The surface covered by this nanobody lay on a DUF1292 domain-containing protein from a Mollicutes bacterium. It consisted of β-strands with exposed backbone, the hydrophobic side chains between them, and neighbouring loops bearing charged residues. All structures and outcomes described here came from computational prediction, and none was tested experimentally.

The target sequence was: MKINVNDVITLKDNRQFLVLSDTIYNETRYLYIIELTEEGQEIVDNVKIVKEVVTGDGSKLVTVTDYDEIDYVKEALVESLDKNELI

The starting nanobody was: QVQLVESGGGLAKPGGSLRLSCVATGTSIRIKVMGWYRQAPGKDRELVAEIFRDGSTNYADSVKGRFTISRDDAKNAVYLQMSDLKSEDTAVYYCNIYNDGGGNPLYLVIVYWGQGTRVTVSS

In silico complex, binder last:
Amino acid sequence: MKINVNDVITLKDNRQFLVLSDTIYNETRYLYIIELTEEGQEIVDNVKIVKEVVTGDGSKLVTVTDYDEIDYVKEALVESLDKNELI
Amino acid sequence: QVQLVESGGGLAKPGGSLRLSCVATGTSIRIKVMGWYRQAPGKDRELVAEIFRDGSTNYADSVKGRFTISRDDAKNAVYLQMSDLKSEDTAVYYCNIYNDGGGNPLYLVIVYWGQGTRVTVSS
């Protein structure tokens, strides 16, 4: 199960998130994601950093809440946004 | 990419039986939660049955004793055996799959849905 930049992921509670960018730090993949509204196209200003945790049959996404961990990866994630220019 | 393909829907008479199948590709179902939901015209999608990785099940009250969910990990499939069908069972039936988050609020529980298979129960 592979999640790519620009994918829309749906959670069990029906919330949807757009994957804005990713980076790798200390062999862990981090994703920068933003919640989409039910109107389908409005972006709610609810940005999260998540990381992939590898399991037996794929990976899970875990919300990153540790401030030091966020500090390590946020600049790279934001910098990657600039390179994903949108028309 | 994860895909779920439902099959086995169709027309049935009251009291009849149908067996729905859902085959997953792009992921293994072994450690996943699989479920069946349904949506009748003009109604919200509702849970029908779930089967957890340990084999335990959860059923909606309206189908208990009539429907049985089962899994076959070797075939990467989940099934819904529907018996004693009633007109209120008429709906589009959807399969889904997700990782159990284990109650950890930090885990994002991503769900995938199939496109659905129609069941019509009429006399």

Residues were numbered sequentially along each chain, without an antibody numbering scheme. In the starting model, binder CDR3 residues L106 to Y112 ran across the site, hydrogen bonding to the backbone of target T63 and L61 on one side and K12 and T10 on the other. Each variant was made from, and compared with, the best design so far, termed the incumbent.

The first variant, L106N in CDR3, left predicted binding essentially unchanged. Leucine had packed against target T63 and paired with its backbone. Asparagine kept the backbone pairing without the packing, which suggested that a hydrophobic side chain was dispensable here. The starting design remained the incumbent.

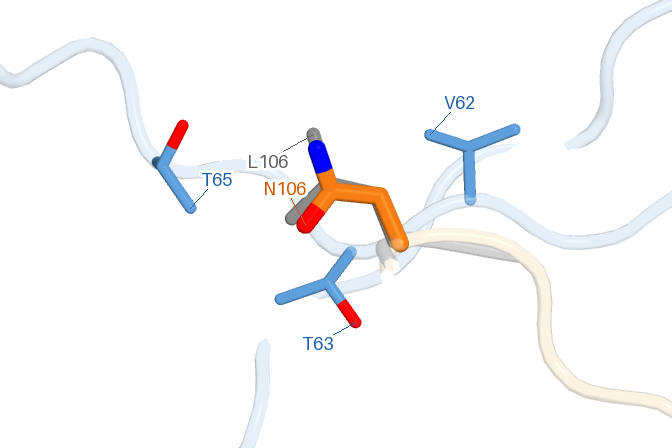
Binder replacement L106N beside target V62, T63 and T65, with the old side chain gray, the new one orange and target residues blue. Dashes in these pictures mark polar contacts in a single prediction; a bond that most other predictions lack is treated as absent in the text.

L108F, also in CDR3, ranked far worse. The leucine had rested among target L11, V50 and L61 while its backbone bonded to L61. With phenylalanine, no reliable complex was predicted; the ring may have been a poor match for this hydrophobic patch.

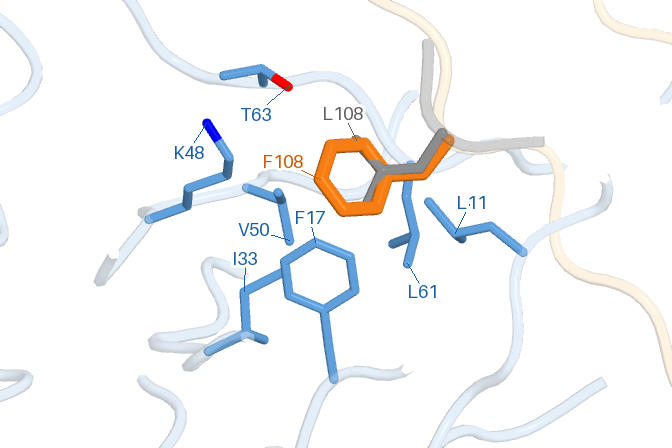
Binder L108F among target L11, I33, V50 and L61.

With L108I at the same position, predicted binding was reduced. Isoleucine preserved the packing on target L11, V50 and L61 and the backbone bond, so the contacts did not explain the decline. Branching closer to the backbone possibly gave a less comfortable fit.

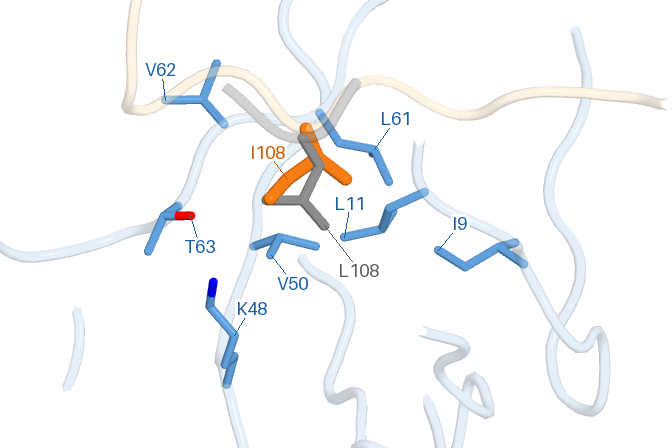
Binder L108I near target L11, V50 and L61.

The CDR3 replacement V111Y was predicted to be strongly deleterious. Valine had bonded to the backbone of target T10 and lain against T10, L11 and K12. The variant could not be placed with confidence, perhaps because tyrosine was too large to sit so close to the target strand.

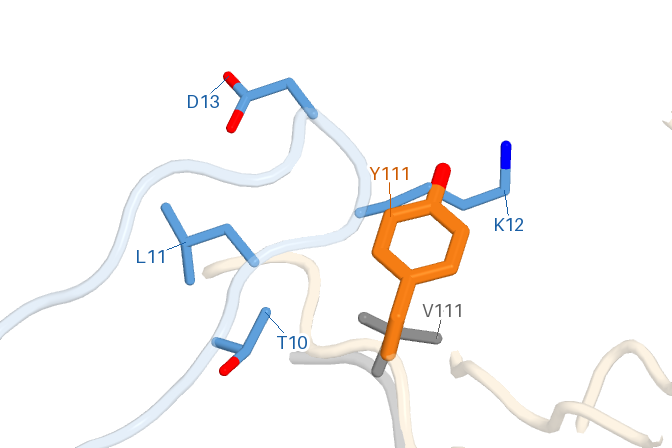
Binder V111Y, overlaid on the earlier design's pose, near target T10, L11 and K12.

In CDR1, S28A ranked worse. Serine had only grazed target D57, yet the alanine variant yielded no dependable pose. So marginal a contact hardly accounted for this, and an effect on the loop's conformation was one possibility.

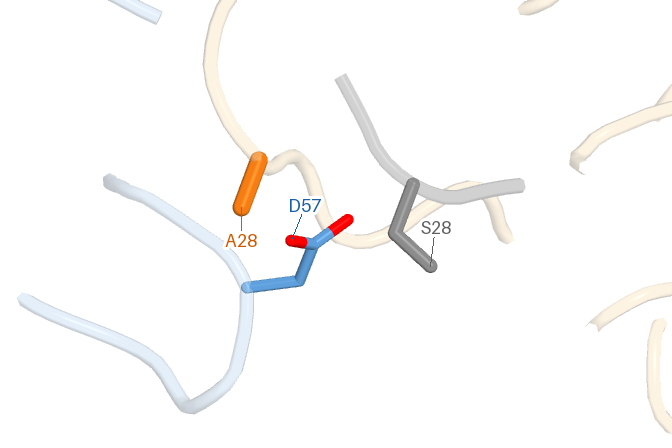
Binder S28A, overlaid on the earlier design's pose, near target D57.

The next variant combined I31F in CDR1 with L106N and V109E in CDR3, and predicted binding was improved. Phenylalanine lay against target D57 as isoleucine had, and N106 again kept just its backbone pairing with T63. E109 retained the backbone bond to target K12 but gave up valine's packing. An acid could complement that lysine, although no salt bridge appeared. The gain could not be assigned to any single replacement, and all three passed into the new incumbent.

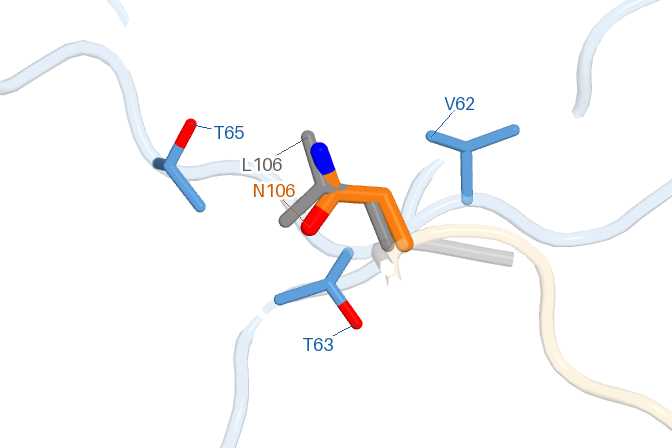
Binder L106N beside target V62, T63 and T65.

S28I, in CDR1, was predicted to be deleterious. Neither serine nor isoleucine held a consistent target contact in this background, but binder F31 lost its packing on target D57, and binder I110 its packing on target I9. Together with the alanine result, this suggested that serine supported the interface indirectly.

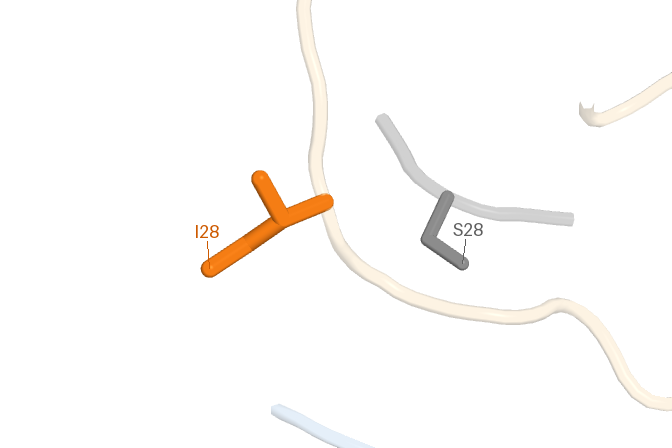
Binder S28I, with no target residue near enough to be drawn.

Predicted binding was greatly reduced by I110P in CDR3. Isoleucine had bridged target I9 and L61, whereas the proline variant gave no trustworthy complex. Proline lacks an amide hydrogen and restricts the backbone, so it probably distorted the extended segment as well as removing hydrophobic bulk.

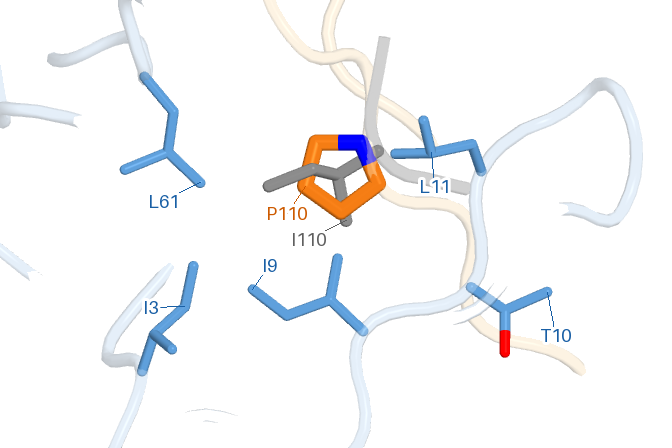
Binder I110P near target I9, L11 and L61.

Y107V, in CDR3, ranked better. Tyrosine had packed on target K60 and V62, while valine touched only K60. Since the gain came with less contact at this position, it may have reflected valine's preference for β-strand geometry. This variant became the incumbent, and its model also showed binder R53 in a salt bridge with target D57 and binder N106 packed against target T63.

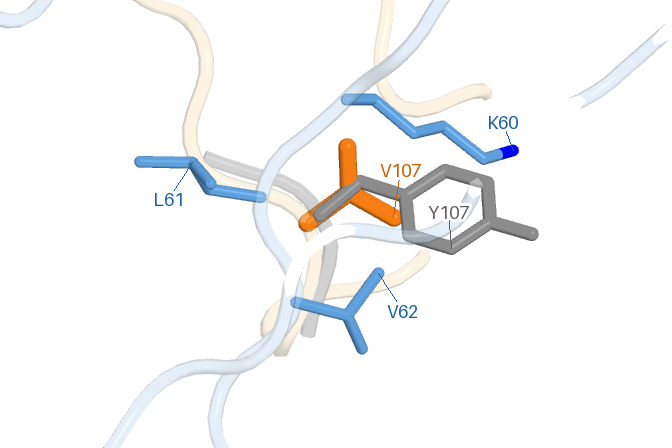
Binder Y107V beside target K60, L61 and V62.

V107W, at the same site, reduced predicted binding. Tryptophan reached target V62 as well as K60, much as tyrosine had. Both aromatic residues thus fared worse than valine, implying that a compact side chain suited the position better than a longer reach did.

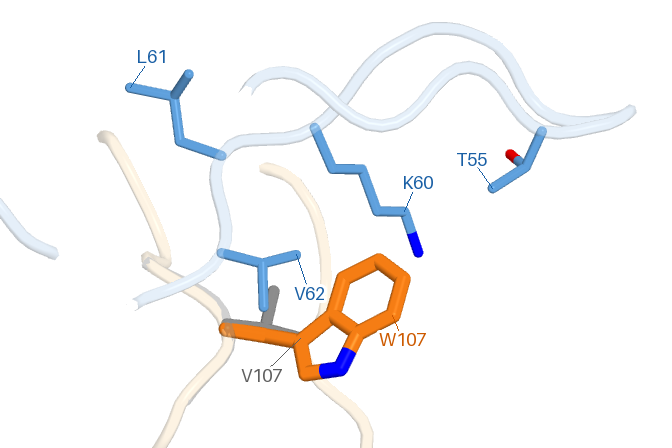
Binder V107W beside target T55, K60 and V62.

A variant carrying R53P in CDR2 with L108F and I110T in CDR3 ranked far worse. Proline abolished the salt bridge to target D57, and the smaller, more polar threonine kept target I9 but lost L61. Phenylalanine added target F17, I33 and K48 to leucine's partners. The wider contact did not rescue the combination, though the cost could not be apportioned from this variant alone.

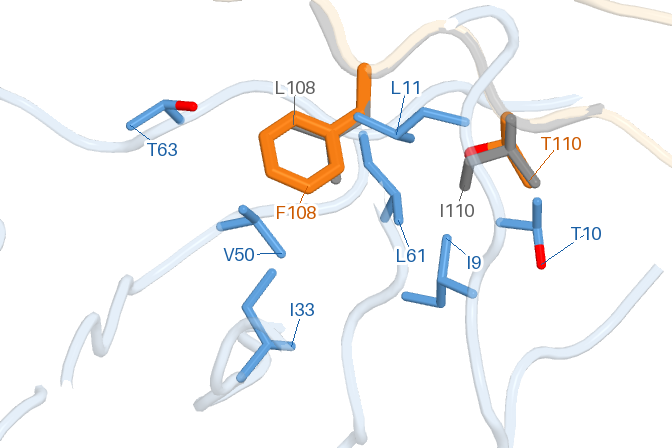
Binder L108F and I110T near target I9, L11, I33, V50 and L61.

Together, F52S and R53K in CDR2 and E109V in CDR3 were predicted to be neutral. Position 52 had no regular partner before or after, and lysine merely brushed target D57 where arginine had formed a salt bridge. Valine recovered its packing on target K12, while binder N106 lost its packing on T63. These changes either mattered little or offset one another, and the incumbent was retained.

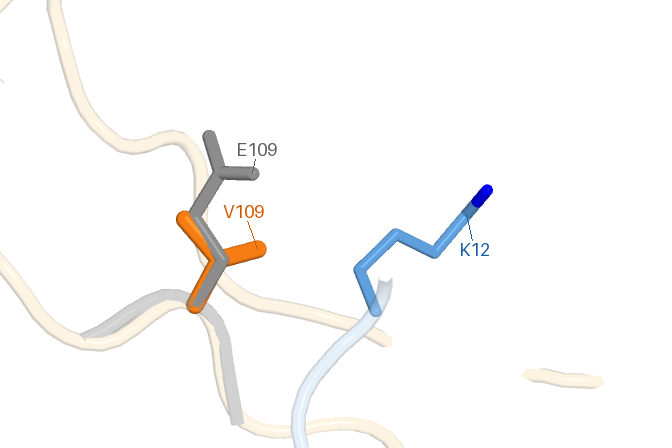
Binder E109V beside target K12.

R53S alone, in CDR2, also left predicted binding about the same. The short, uncharged serine made no lasting target contact, so the salt bridge to target D57 was lost at no evident cost. It seemed to contribute little, as is common for ion pairs exposed to water.

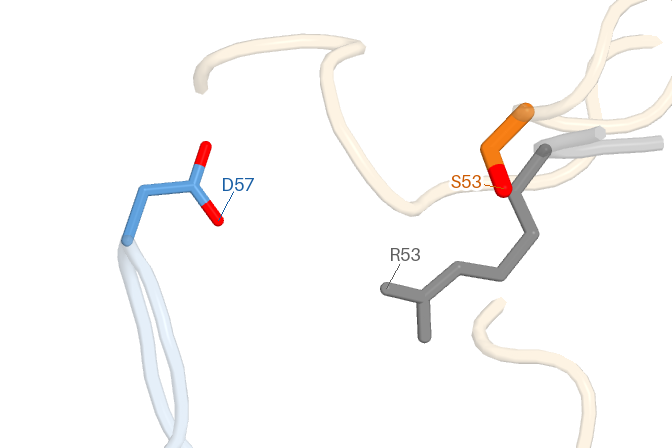
Binder R53S near target D57.

Applied by itself to this incumbent, L108F was predicted to be deleterious. The ring kept leucine's contacts and extended to target F17, I33 and K48, but binder I110 no longer packed on target I9. The penalty was milder than in the starting design, yet phenylalanine again fell short of leucine, plausibly because its bulk disturbed the neighbouring packing.

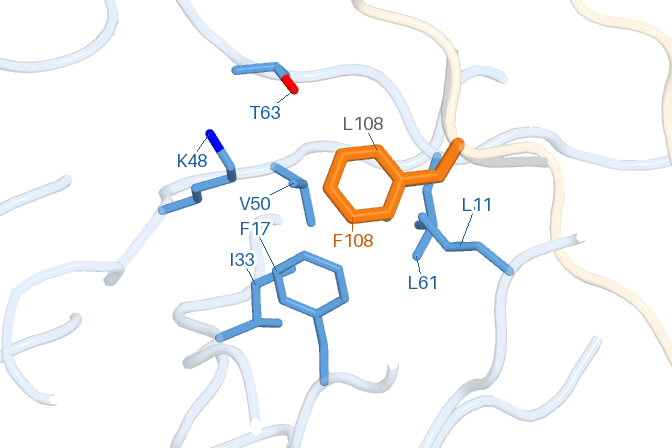
Binder L108F among target L11, F17, I33, K48, V50 and L61.

K32N, in CDR1, ranked level with the incumbent. Neither side chain engaged the target steadily. The salt bridge from binder R53 to target D57 and the packing of binder N106 on target T63 both disappeared, further suggesting that neither was essential. The replacement was not carried forward.

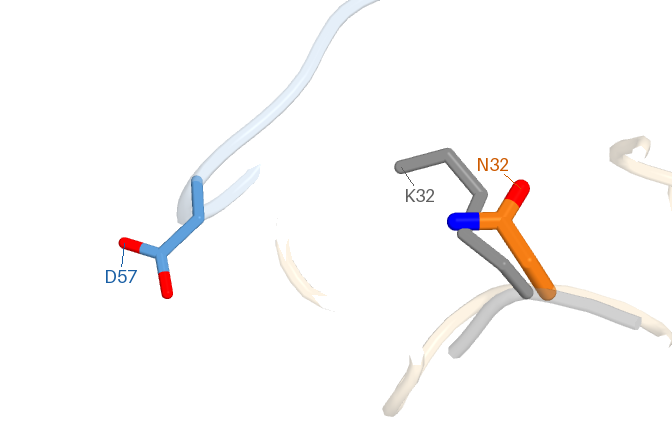
Binder K32N near target D57.

When R30G in CDR1 was combined with Y98E and I110L in CDR3, predicted binding was sharply reduced. Position 30 stayed clear of the target, glutamate added a salt bridge to tyrosine's packing on target K12, and leucine still touched target I9 and L61. The loss of binder N106 packing on target T63, tolerated earlier, scarcely explained the decline. Added flexibility from glycine, loss of the aromatic ring or leucine's different shape could each have contributed.

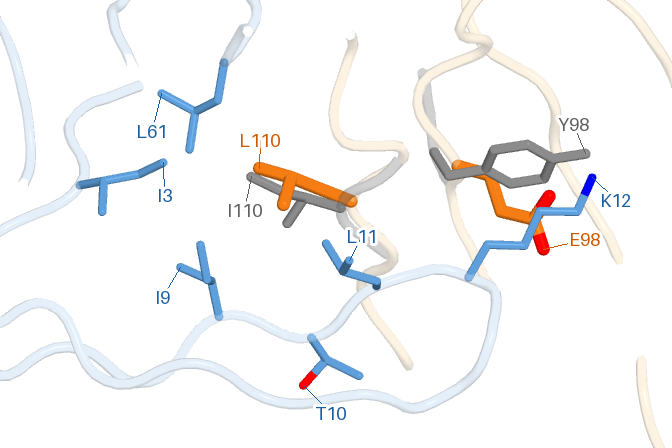
Binder I110L and Y98E near target I9, L11, K12 and L61.

The combination of F31N in CDR1 with L108P and I110T in CDR3 ranked far worse. The former residues had packed on target D57 and across I9, L11, V50 and L61, but no convincing pose emerged for the variant. Proline at 108 could not donate a backbone hydrogen bond to target L61, making it a likely contributor, although it was never examined alone.

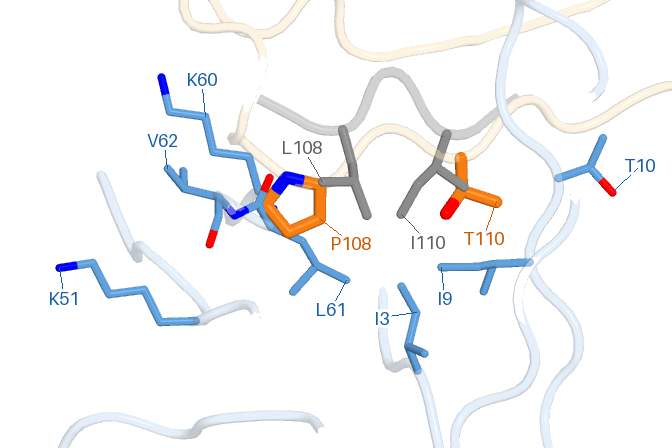
Binder L108P and I110T, overlaid on the earlier design's pose, near target I9, K60 and L61.

Y98Q, in CDR3, was predicted to be deleterious. Glutamine packed on target K12 as tyrosine had, while binder N106 lost its packing on target T63. The contacts offered little explanation, but a flat ring may have supported the lysine's aliphatic chain better than a flexible polar group, in keeping with the variant that contained Y98E.

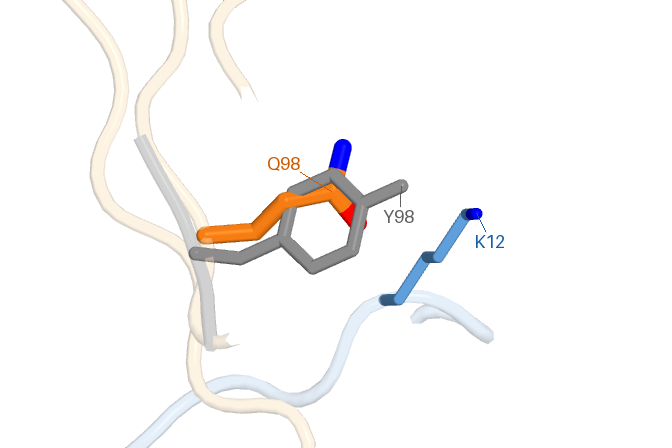
Binder Y98Q beside target K12.

The best design overall was therefore the incumbent established by Y107V, carrying I31F, L106N, Y107V and V109E. It ranked far better than the starting nanobody, and its interface was predicted with confidence.

Its sequence was: QVQLVESGGGLAKPGGSLRLSCVATGTSIRFKVMGWYRQAPGKDRELVAEIFRDGSTNYADSVKGRFTISRDDAKNAVYLQMSDLKSEDTAVYYCNIYNDGGGNPNVLEIVYWGQGTRVTVSS

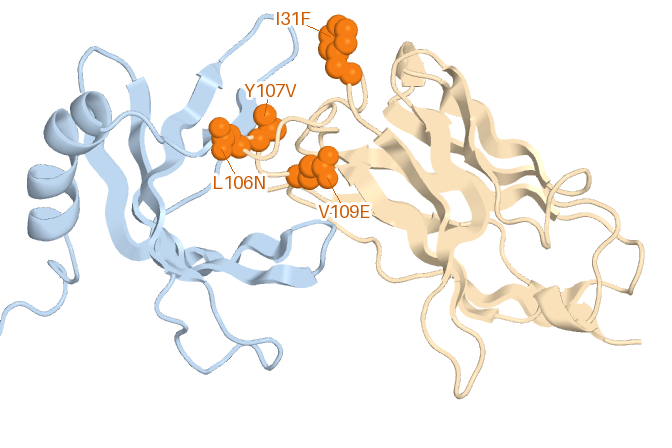
The final complex, with the target pale blue, the binder pale orange and side chains that differ from the start as orange spheres.

Overall, the predictions favored an extended CDR3 with backbone bonds from binder positions 106, 108, 109 and 111 to target T63, L61, K12 and T10, respectively. They favored leucine at 108 against target L11, V50 and L61, isoleucine at 110 against I9 and L61, and compact valines at 107 and 111, beside K60 and the T10 to K12 stretch. Tyrosine was preferred at 98, next to target K12, and serine at 28 despite its minimal contact. Binder positions 106 and 109 accepted polar side chains, and the salt bridge from 53 appeared optional. The predictions weighed against proline within the CDR3 strand, aromatic residues at 107, 108 and 111, and even the subtle change to isoleucine at 108. On this surface, side-chain fit appeared to matter more than touching additional target residues.